Biochemist: The target is a SnoaL-like polyketide cyclase from Rhodococcus: MDPTTGHASTLATVWDSVWNHGRLDTLDEHLSPQYIRHGRSGDQDATAMKDSVAAVRTAFPDLHLTMHDLIEDADRVALRWQGSGTHDRMFRGVPPTGRTVTVSGTTFVRFDRSAIAEEWVIWDDSDITRSLGVIALGQHPAL

The starting minibinder is: MLKFDTKKYELIDKKQVGGVIVYLYKHKRDKEEYPHAKRPDDKEKPVIIIVEDDKIVAIIFVDEDGEYKIIRA

Co-folded model of the target and the binder:
């Protein structure tokens, strides 16, 4: 009888390896070939997911993701997360600021057998730019 | 405190304006920072750094949609 590893434990291990240690090839071992990540800015395949992780880690070299409240039911896992880091390189057109940012969100994952097949990530994707203090010139709040 | 890492930016101009120094930068040609995906090339877009008393007090830049944005200390 094979040892049982829960989906929540697998997801936490993979996300830690990828986000906190930059081992992007871990995704090749754990993502379904049909993997899709749904976010407010649209859908990403595995290649786009790797590129997103690489971009964040380049801009925030001290990035640390903390995962909380992992809840597993059958082939589904939900979690709360918090990411923090220092903005040292250009990110989404914002030049480096040296500011520390913290953003929080939730993620829901569907497994297909042992593979991560589908991810829904829910966060305000402007949380990073808001945390950096980015304000529009010529589009101002009410005085 | 605001910091601006100039390693990826070329200084284009520097002017004293009253009590502040205004720096104009643009992004260097090298686009290899994101090797896995094509990213917008910002080399045509200015970054303006405003310095007072040797501290950055504002960063003015153009975002990915072409709109001017500001970050104040």
């Amino acid at each position: 009888m094979d040892p049982t590893t829960g989906h929540a434990s697998t997801l936490a291990t993979v996300w830690d390896s990828v986000w906190n240690h930059g081992r992007l090839d871990t995704l090749d071992e754990h993502l379904s070939p049909q993997y899709i990540r749904h976010g407010r800015s649209g859908d990403q395949d595995a290649t786009a997911m790797k590129d997103s992780v690489a971009a964040v880690r380049t801009a925030f070299p001290d990035l640390h993701l903390t995962m909380h409240d992992l809840i597993e039911d059958a082939d589904r896992v939900a979690l709360r997360w918090q990411g923090s880091g220092t903005h040292d390189r250009m990110f989404r057109g914002v030049p480096p600021t040296g500011r520390t940012v913290t953003v929080s969100g939730t993620t829901f994952v569907r497994f297909d057998r042992s593979a991560i097949a589908e991810e829904w990530v829910i966060w305000d994707d402007s949380d990073i730019t808001r945390s950096l203090g980015v304000i529009a010139l010529g589009q101002h709040p009410a005085l | 405190m605001l910091k601006f890492d100039t390693k990826k930016y070329e200084l284009i101009d520097k002017k004293q304006v009253g009590g502040v120094i205004v720096y104009l930068y643009k992004h260097k040609r090298d686009k290899e920072e994101y090797p896995h995906a094509k990213r917008p090339d910002d080399k045509e877009k200015p970054v303006i750094i405003i310095v007072e008393d040797d501290k950055i007090v504002a960063i003015i830049f153009v975002d990915e949609d072409g709109e001017y944005k500001i970050i104040r200390a």

Structural biologist: Every structure and every change in binding here is predicted by computation, not measured.

Biochemist: The starting binder has no reliable pose, so its loop residue K8 has no contacts to go by. If we introduce K to E at position 8, should we expect improvement?

Structural biologist: Yes, a large one is predicted, and this becomes the baseline. E8 only grazes the target's R89, but replacing a positive charge with a negative one probably suits that arginine.

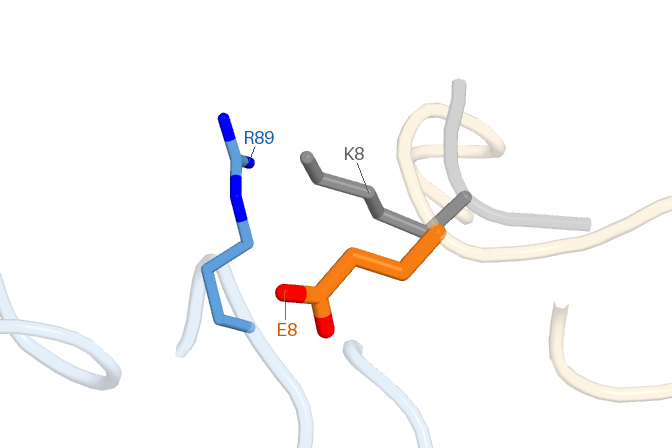
K to E at position 8 near target R89, with the old side chain gray, the new one orange and target residues blue. The close-ups each come from a single predicted structure, whose polar contacts are dashed; some don't hold up in repeat predictions, and the text doesn't count them.

Biochemist: Take F to Y at position 61 with I to R at 71. On neighboring strands, F61 packs against target G93, V94, P95 and V134, and I71 against G133 and V134. True or false: binding changes very little.

Structural biologist: False; predicted binding deteriorates sharply, and no reliable pose remains. A hydroxyl and a charge may both be unwelcome on this nonpolar patch, though their effects can't be separated.

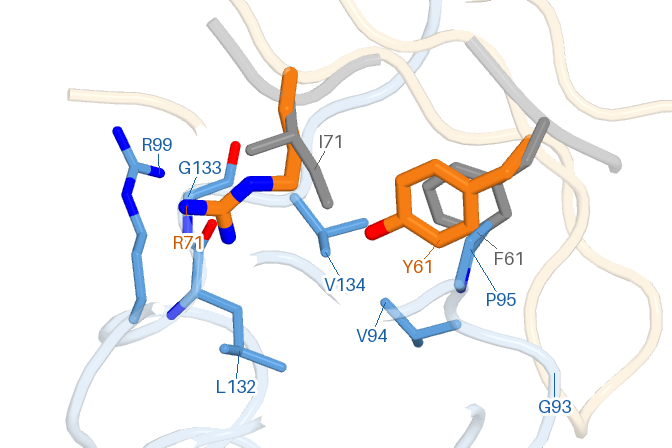
F to Y at 61 and I to R at 71, overlaid on the baseline pose near target G93, V94, P95 and V134.

Biochemist: The binder's loop residue F4 rests on target P95 and P96. Does the variant with F to M at position 4 retain less affinity than the baseline?

Structural biologist: Yes, it is predicted to retain less. M4 reaches both prolines, but a flat aromatic ring probably stacks on them better than a flexible chain.

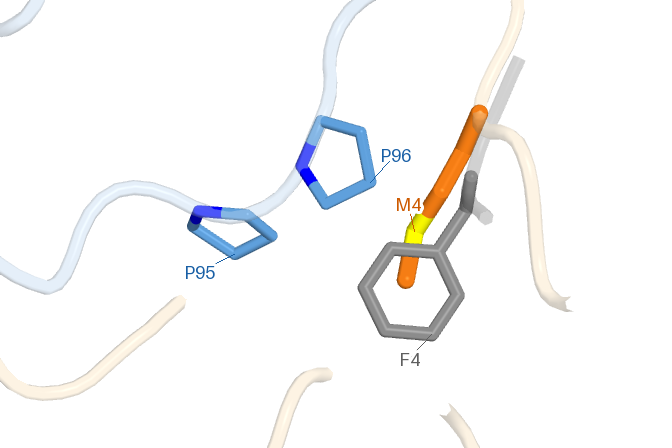
F to M at position 4, beside target P95 and P96.

Biochemist: A37, in a binder loop, brushes the target's helical D51 and A55. Should A to L at position 37 help?

Structural biologist: No, expect a steep decline, with no dependable pose. Leucine may be too long for the space beside that helix.

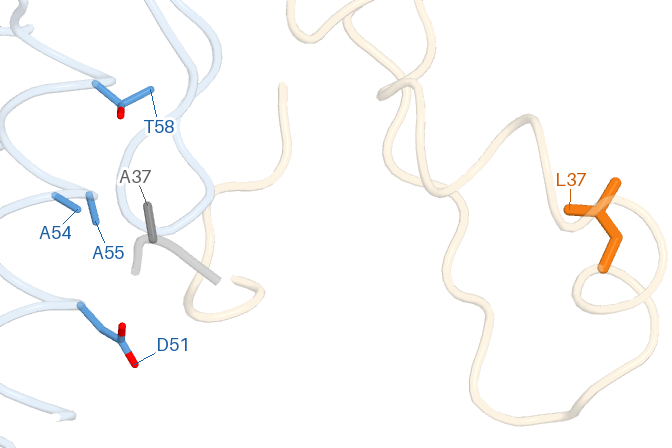
A to L at position 37, overlaid on the baseline pose near target D51, A54, A55 and T58.

Biochemist: Now I to F at position 71, the strand residue against target G133 and V134. True or false: this makes little difference.

Structural biologist: False; modelled binding is far worse and the pose becomes uncertain. Phenylalanine is nonpolar too, so shape seems to matter: like arginine, it may be too large here.

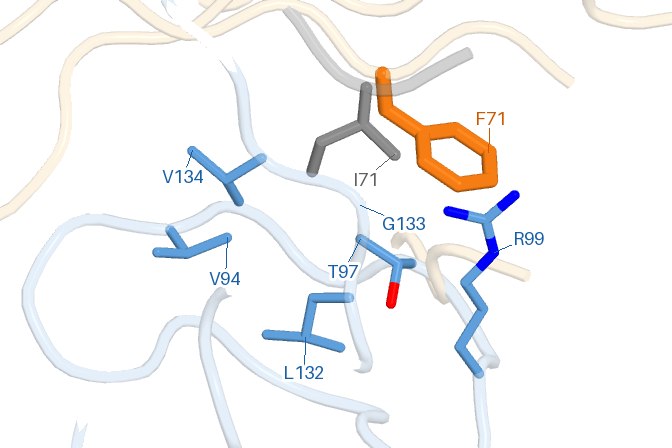
I to F at position 71, overlaid on the baseline pose near target G133 and V134.

Biochemist: Consider F to A at position 4 with R to H at 72. F4 covers target P95 and P96, while strand residue R72 hydrogen-bonds through its backbone to target R99. Is affinity lower?

Structural biologist: Yes, it is predicted to fall. A4 only skims target P96 and T97. H72 keeps the backbone bond and meets target P141, while binder K69 gains target I135 and binder I59 loses T97. Losing the ring at 4 is a plausible cause, as with methionine, but isn't isolated here.

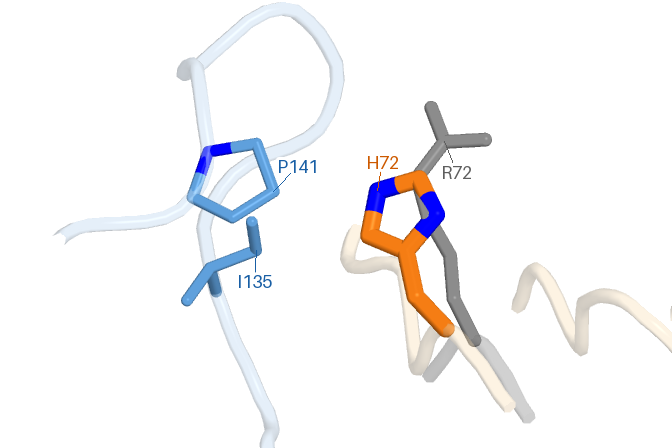
R to H at position 72, with target I135 and P141.

Biochemist: The binder's strand residue V47 touches target P95. With V to A at position 47, should we expect improvement?

Structural biologist: No, expect a large decline and no credible pose. Alanine may leave a gap against the proline, or support the binder's sheet less well.

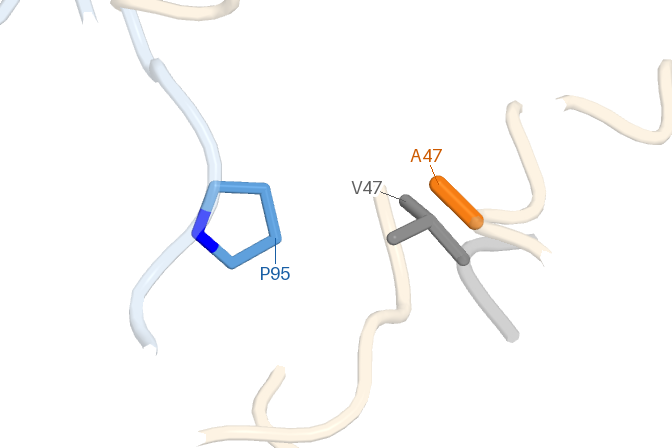
V to A at position 47, overlaid on the baseline pose near target P95.

Biochemist: Pair F to V at position 61 with E to D at 64. F61 sits on target G93, V94, P95 and V134, and loop residue E64 against target R92. True or false: binding hardly moves.

Structural biologist: False; computed binding drops heavily, and the placement is unreliable. Both side chains shrink, so either could fall short of its partners.

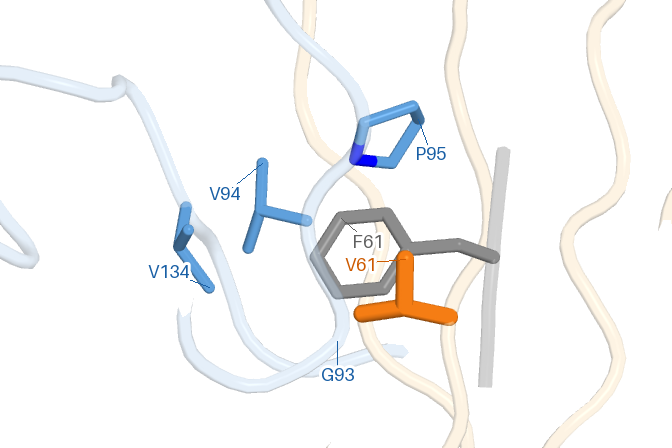
F to V at position 61, with target G93, V94, P95 and V134.

Biochemist: What about D to A at position 42 with K to R at 69? Loop residue D42 has no lasting target contact, and strand residue K69 lies against target V134 and A136. Does this variant retain less affinity?

Structural biologist: No, it is predicted to retain about the same, so the baseline stays. A42 makes no steady contact either, and R69 keeps both partners, presumably because arginine offers a similar long, positively charged chain.

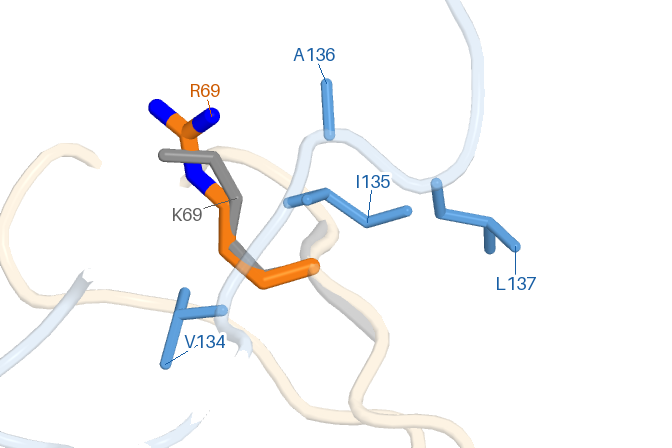
K to R at position 69, beside target V134 through L137.

Biochemist: On the same binder strand, I70 pairs backbone to backbone with target I135 and packs against I135 and L137. Would I to V at position 70 improve things?

Structural biologist: No, expect a large decline. V70 keeps those contacts, although binder H27 loses target M90. The smaller side chain may pack less snugly, but the contacts don't explain so big a drop.

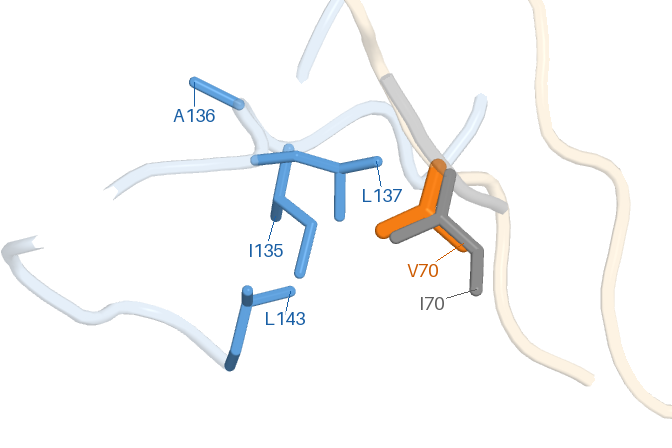
I to V at position 70, with target I135, A136, L137 and L143.

Biochemist: Combine D to Q at position 5, D to L at 42 and R to I at 72. Loop residue D5 touches target P96, D42 touches nothing steadily, and R72 has its backbone bond to target R99. True or false: binding changes very little.

Structural biologist: True, by prediction, and the baseline stands. Q5 keeps P96 and adds target D88, L42 has no steady partner, and I72 preserves the bond, which probably needs no particular side chain.

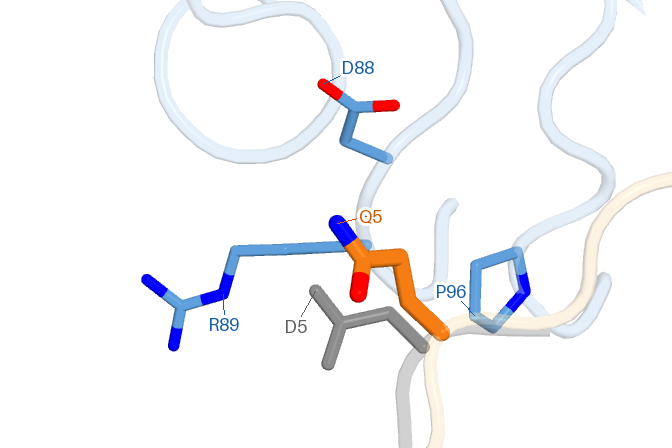
D to Q at position 5, near target D88, R89 and P96.

Biochemist: The binder's loop residue L2 leans on target T97 and R99. Does L to D at position 2 leave less affinity?

Structural biologist: Yes, far less is predicted, with no trustworthy pose. Aspartate might seem a match for R99, but leucine's nonpolar packing apparently matters more.

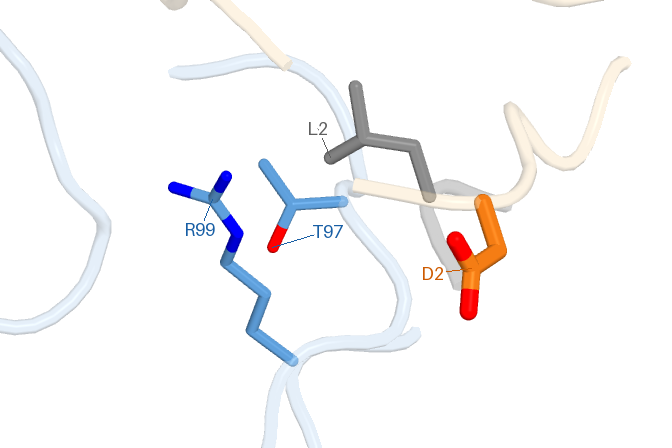
L to D at position 2, with target T97 and R99.

Biochemist: Suppose we introduce V to I at position 47 and E to D at 67. V47 meets target P95, and strand residue E67 has no stable target contact. Should the binder improve?

Structural biologist: No, expect a severe decline and an unresolved pose. Given the alanine result, position 47 may need just valine's size, but aspartate, a poor strand former, could also be responsible.

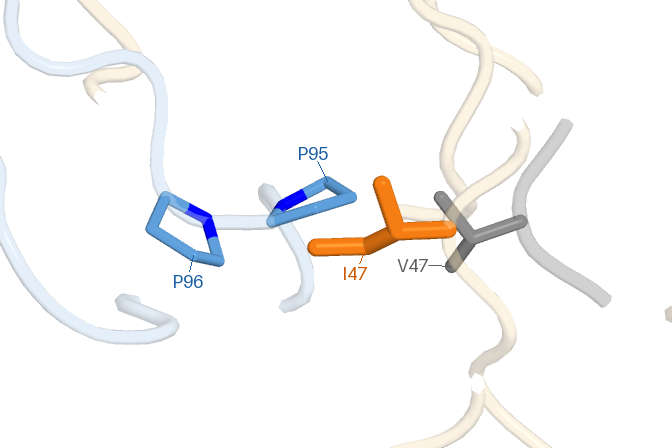
V to I at position 47, overlaid on the baseline pose near target P95 and P96.

Biochemist: The binder's strand residue I59 contacts target T97. True or false: I to Y at position 59 leaves binding much as it is.

Structural biologist: False; predicted binding deteriorates. Yet Y59 packs against target P95, P96 and T97 and hydrogen-bonds to the P96 backbone. These added contacts don't explain the decline; perhaps the ring crowds its neighbors.

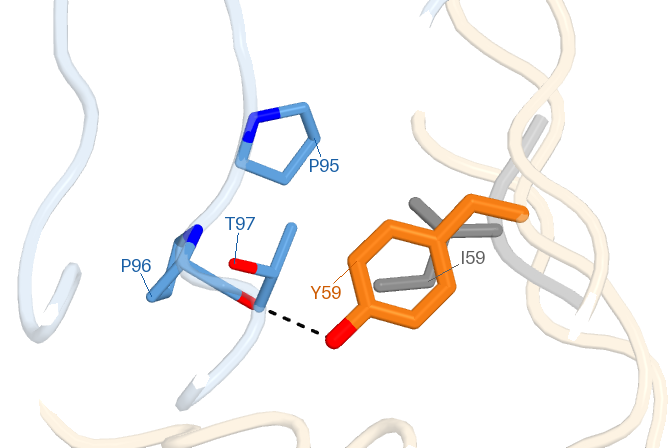
I to Y at position 59, beside target P95, P96 and T97.

Biochemist: Take F to R at position 61 with I to S at 70. F61 covers target G93, V94, P95 and V134, while I70 pairs with target I135 and packs on it and L137. Is less affinity retained?

Structural biologist: Yes, much less in the prediction, and no convincing pose emerges. Both mutations put polar groups against nonpolar surfaces, so either could be costly.

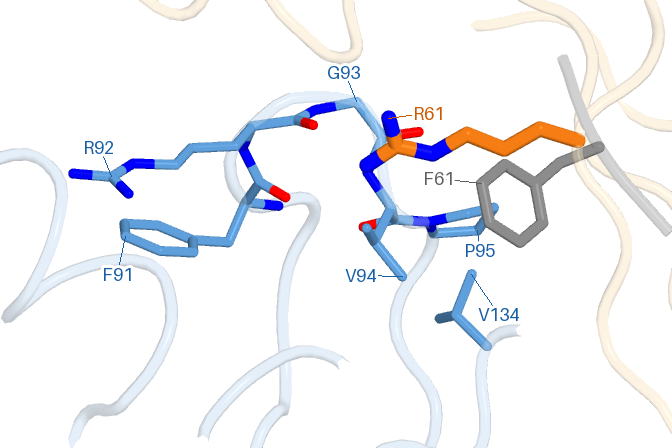
F to R at position 61, overlaid on the baseline pose near target G93, V94, P95 and V134.

Biochemist: Consider A to V at position 37 with Y to K at 68. A37 grazes target D51 and A55, and strand residue Y68 packs on target L137 and pairs with its backbone. Should we expect improvement?

Structural biologist: Yes, improvement is expected, and both mutations enter the baseline. V37 packs against target D51 and S52, and K68 keeps both interactions with L137. Binder Y34 and H36 gain target D51 and A48 respectively, while binder K69 loses A136. Valine may fill space that leucine overfills, though the credit could lie with either mutation.

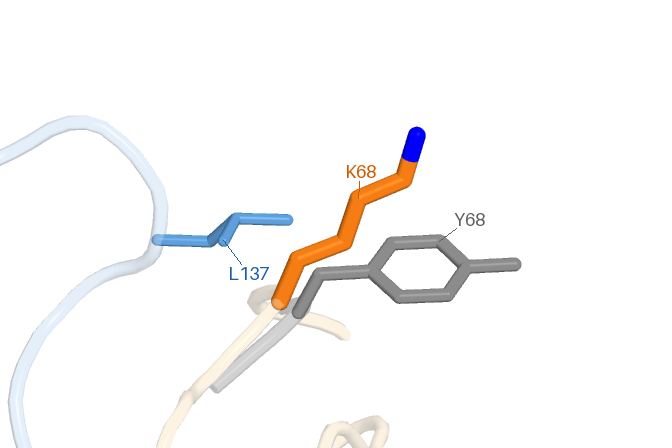
Y to K at position 68, beside target L137.

Biochemist: Combine D to N at position 5, H to F at 27 and R to E at 72. D5 touches target P96, strand residue H27 touches target M90, and R72's backbone bonds to target R99. True or false: binding changes very little.

Structural biologist: False; predicted binding improves, and all three are kept. N5 retains P96 and hydrogen-bonds to target D88, including its backbone. F27 stays on M90, and E72 keeps the R99 bond while packing on and hydrogen-bonding to target H140. Binder E33 gains a salt bridge to target R89, though binder Y34 loses its packing on target D51 and A54 and its hydrogen bond to T58. The new hydrogen bonds, or a greasier partner for methionine, may help, but no mutation is isolated.

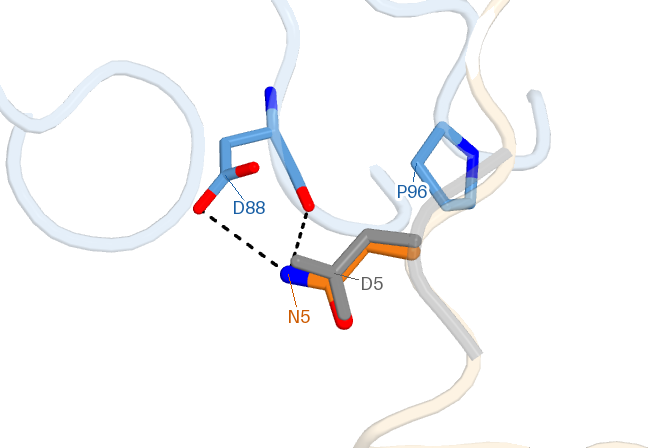
D to N at position 5, with target D88 and P96.

Biochemist: Which design is best overall?

Structural biologist: That one, with a confident modelled interface and far better predicted binding than the start: MLKFNTKEYELIDKKQVGGVIVYLYKFKRDKEEYPHVKRPDDKEKPVIIIVEDDKIVAIIFVDEDGEKKIIEA

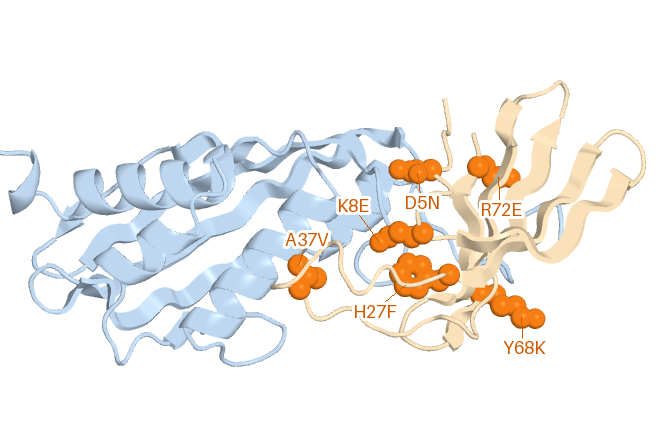
The final complex, with the target pale blue, the binder pale orange and side chains that differ from the start as orange spheres.

Biochemist: So what does this target want from a binder?

Structural biologist: The predictions favor closely fitted nonpolar side chains on two target loops. Around target V94 to R99, that means leucine at binder position 2, phenylalanine at 4 and 61, valine at 47 and isoleucine at 59. Along target V134 to L137, it means isoleucine at 70 and 71, with backbone pairing from 68 and 70.

At the edges, they favor glutamate at binder position 8, which ends up salt-bridged to target R89, as does binder E33. Valine at 37, lysine at 68, asparagine at 5, phenylalanine at 27 and glutamate at 72 are supported only in combination, while 42 appears tolerant.

They argue against putting charge at the nonpolar positions, shrinking 4, 47 or 70, and adding too much bulk at 37, 59 or 71. Extra contacts alone don't guarantee better predicted binding.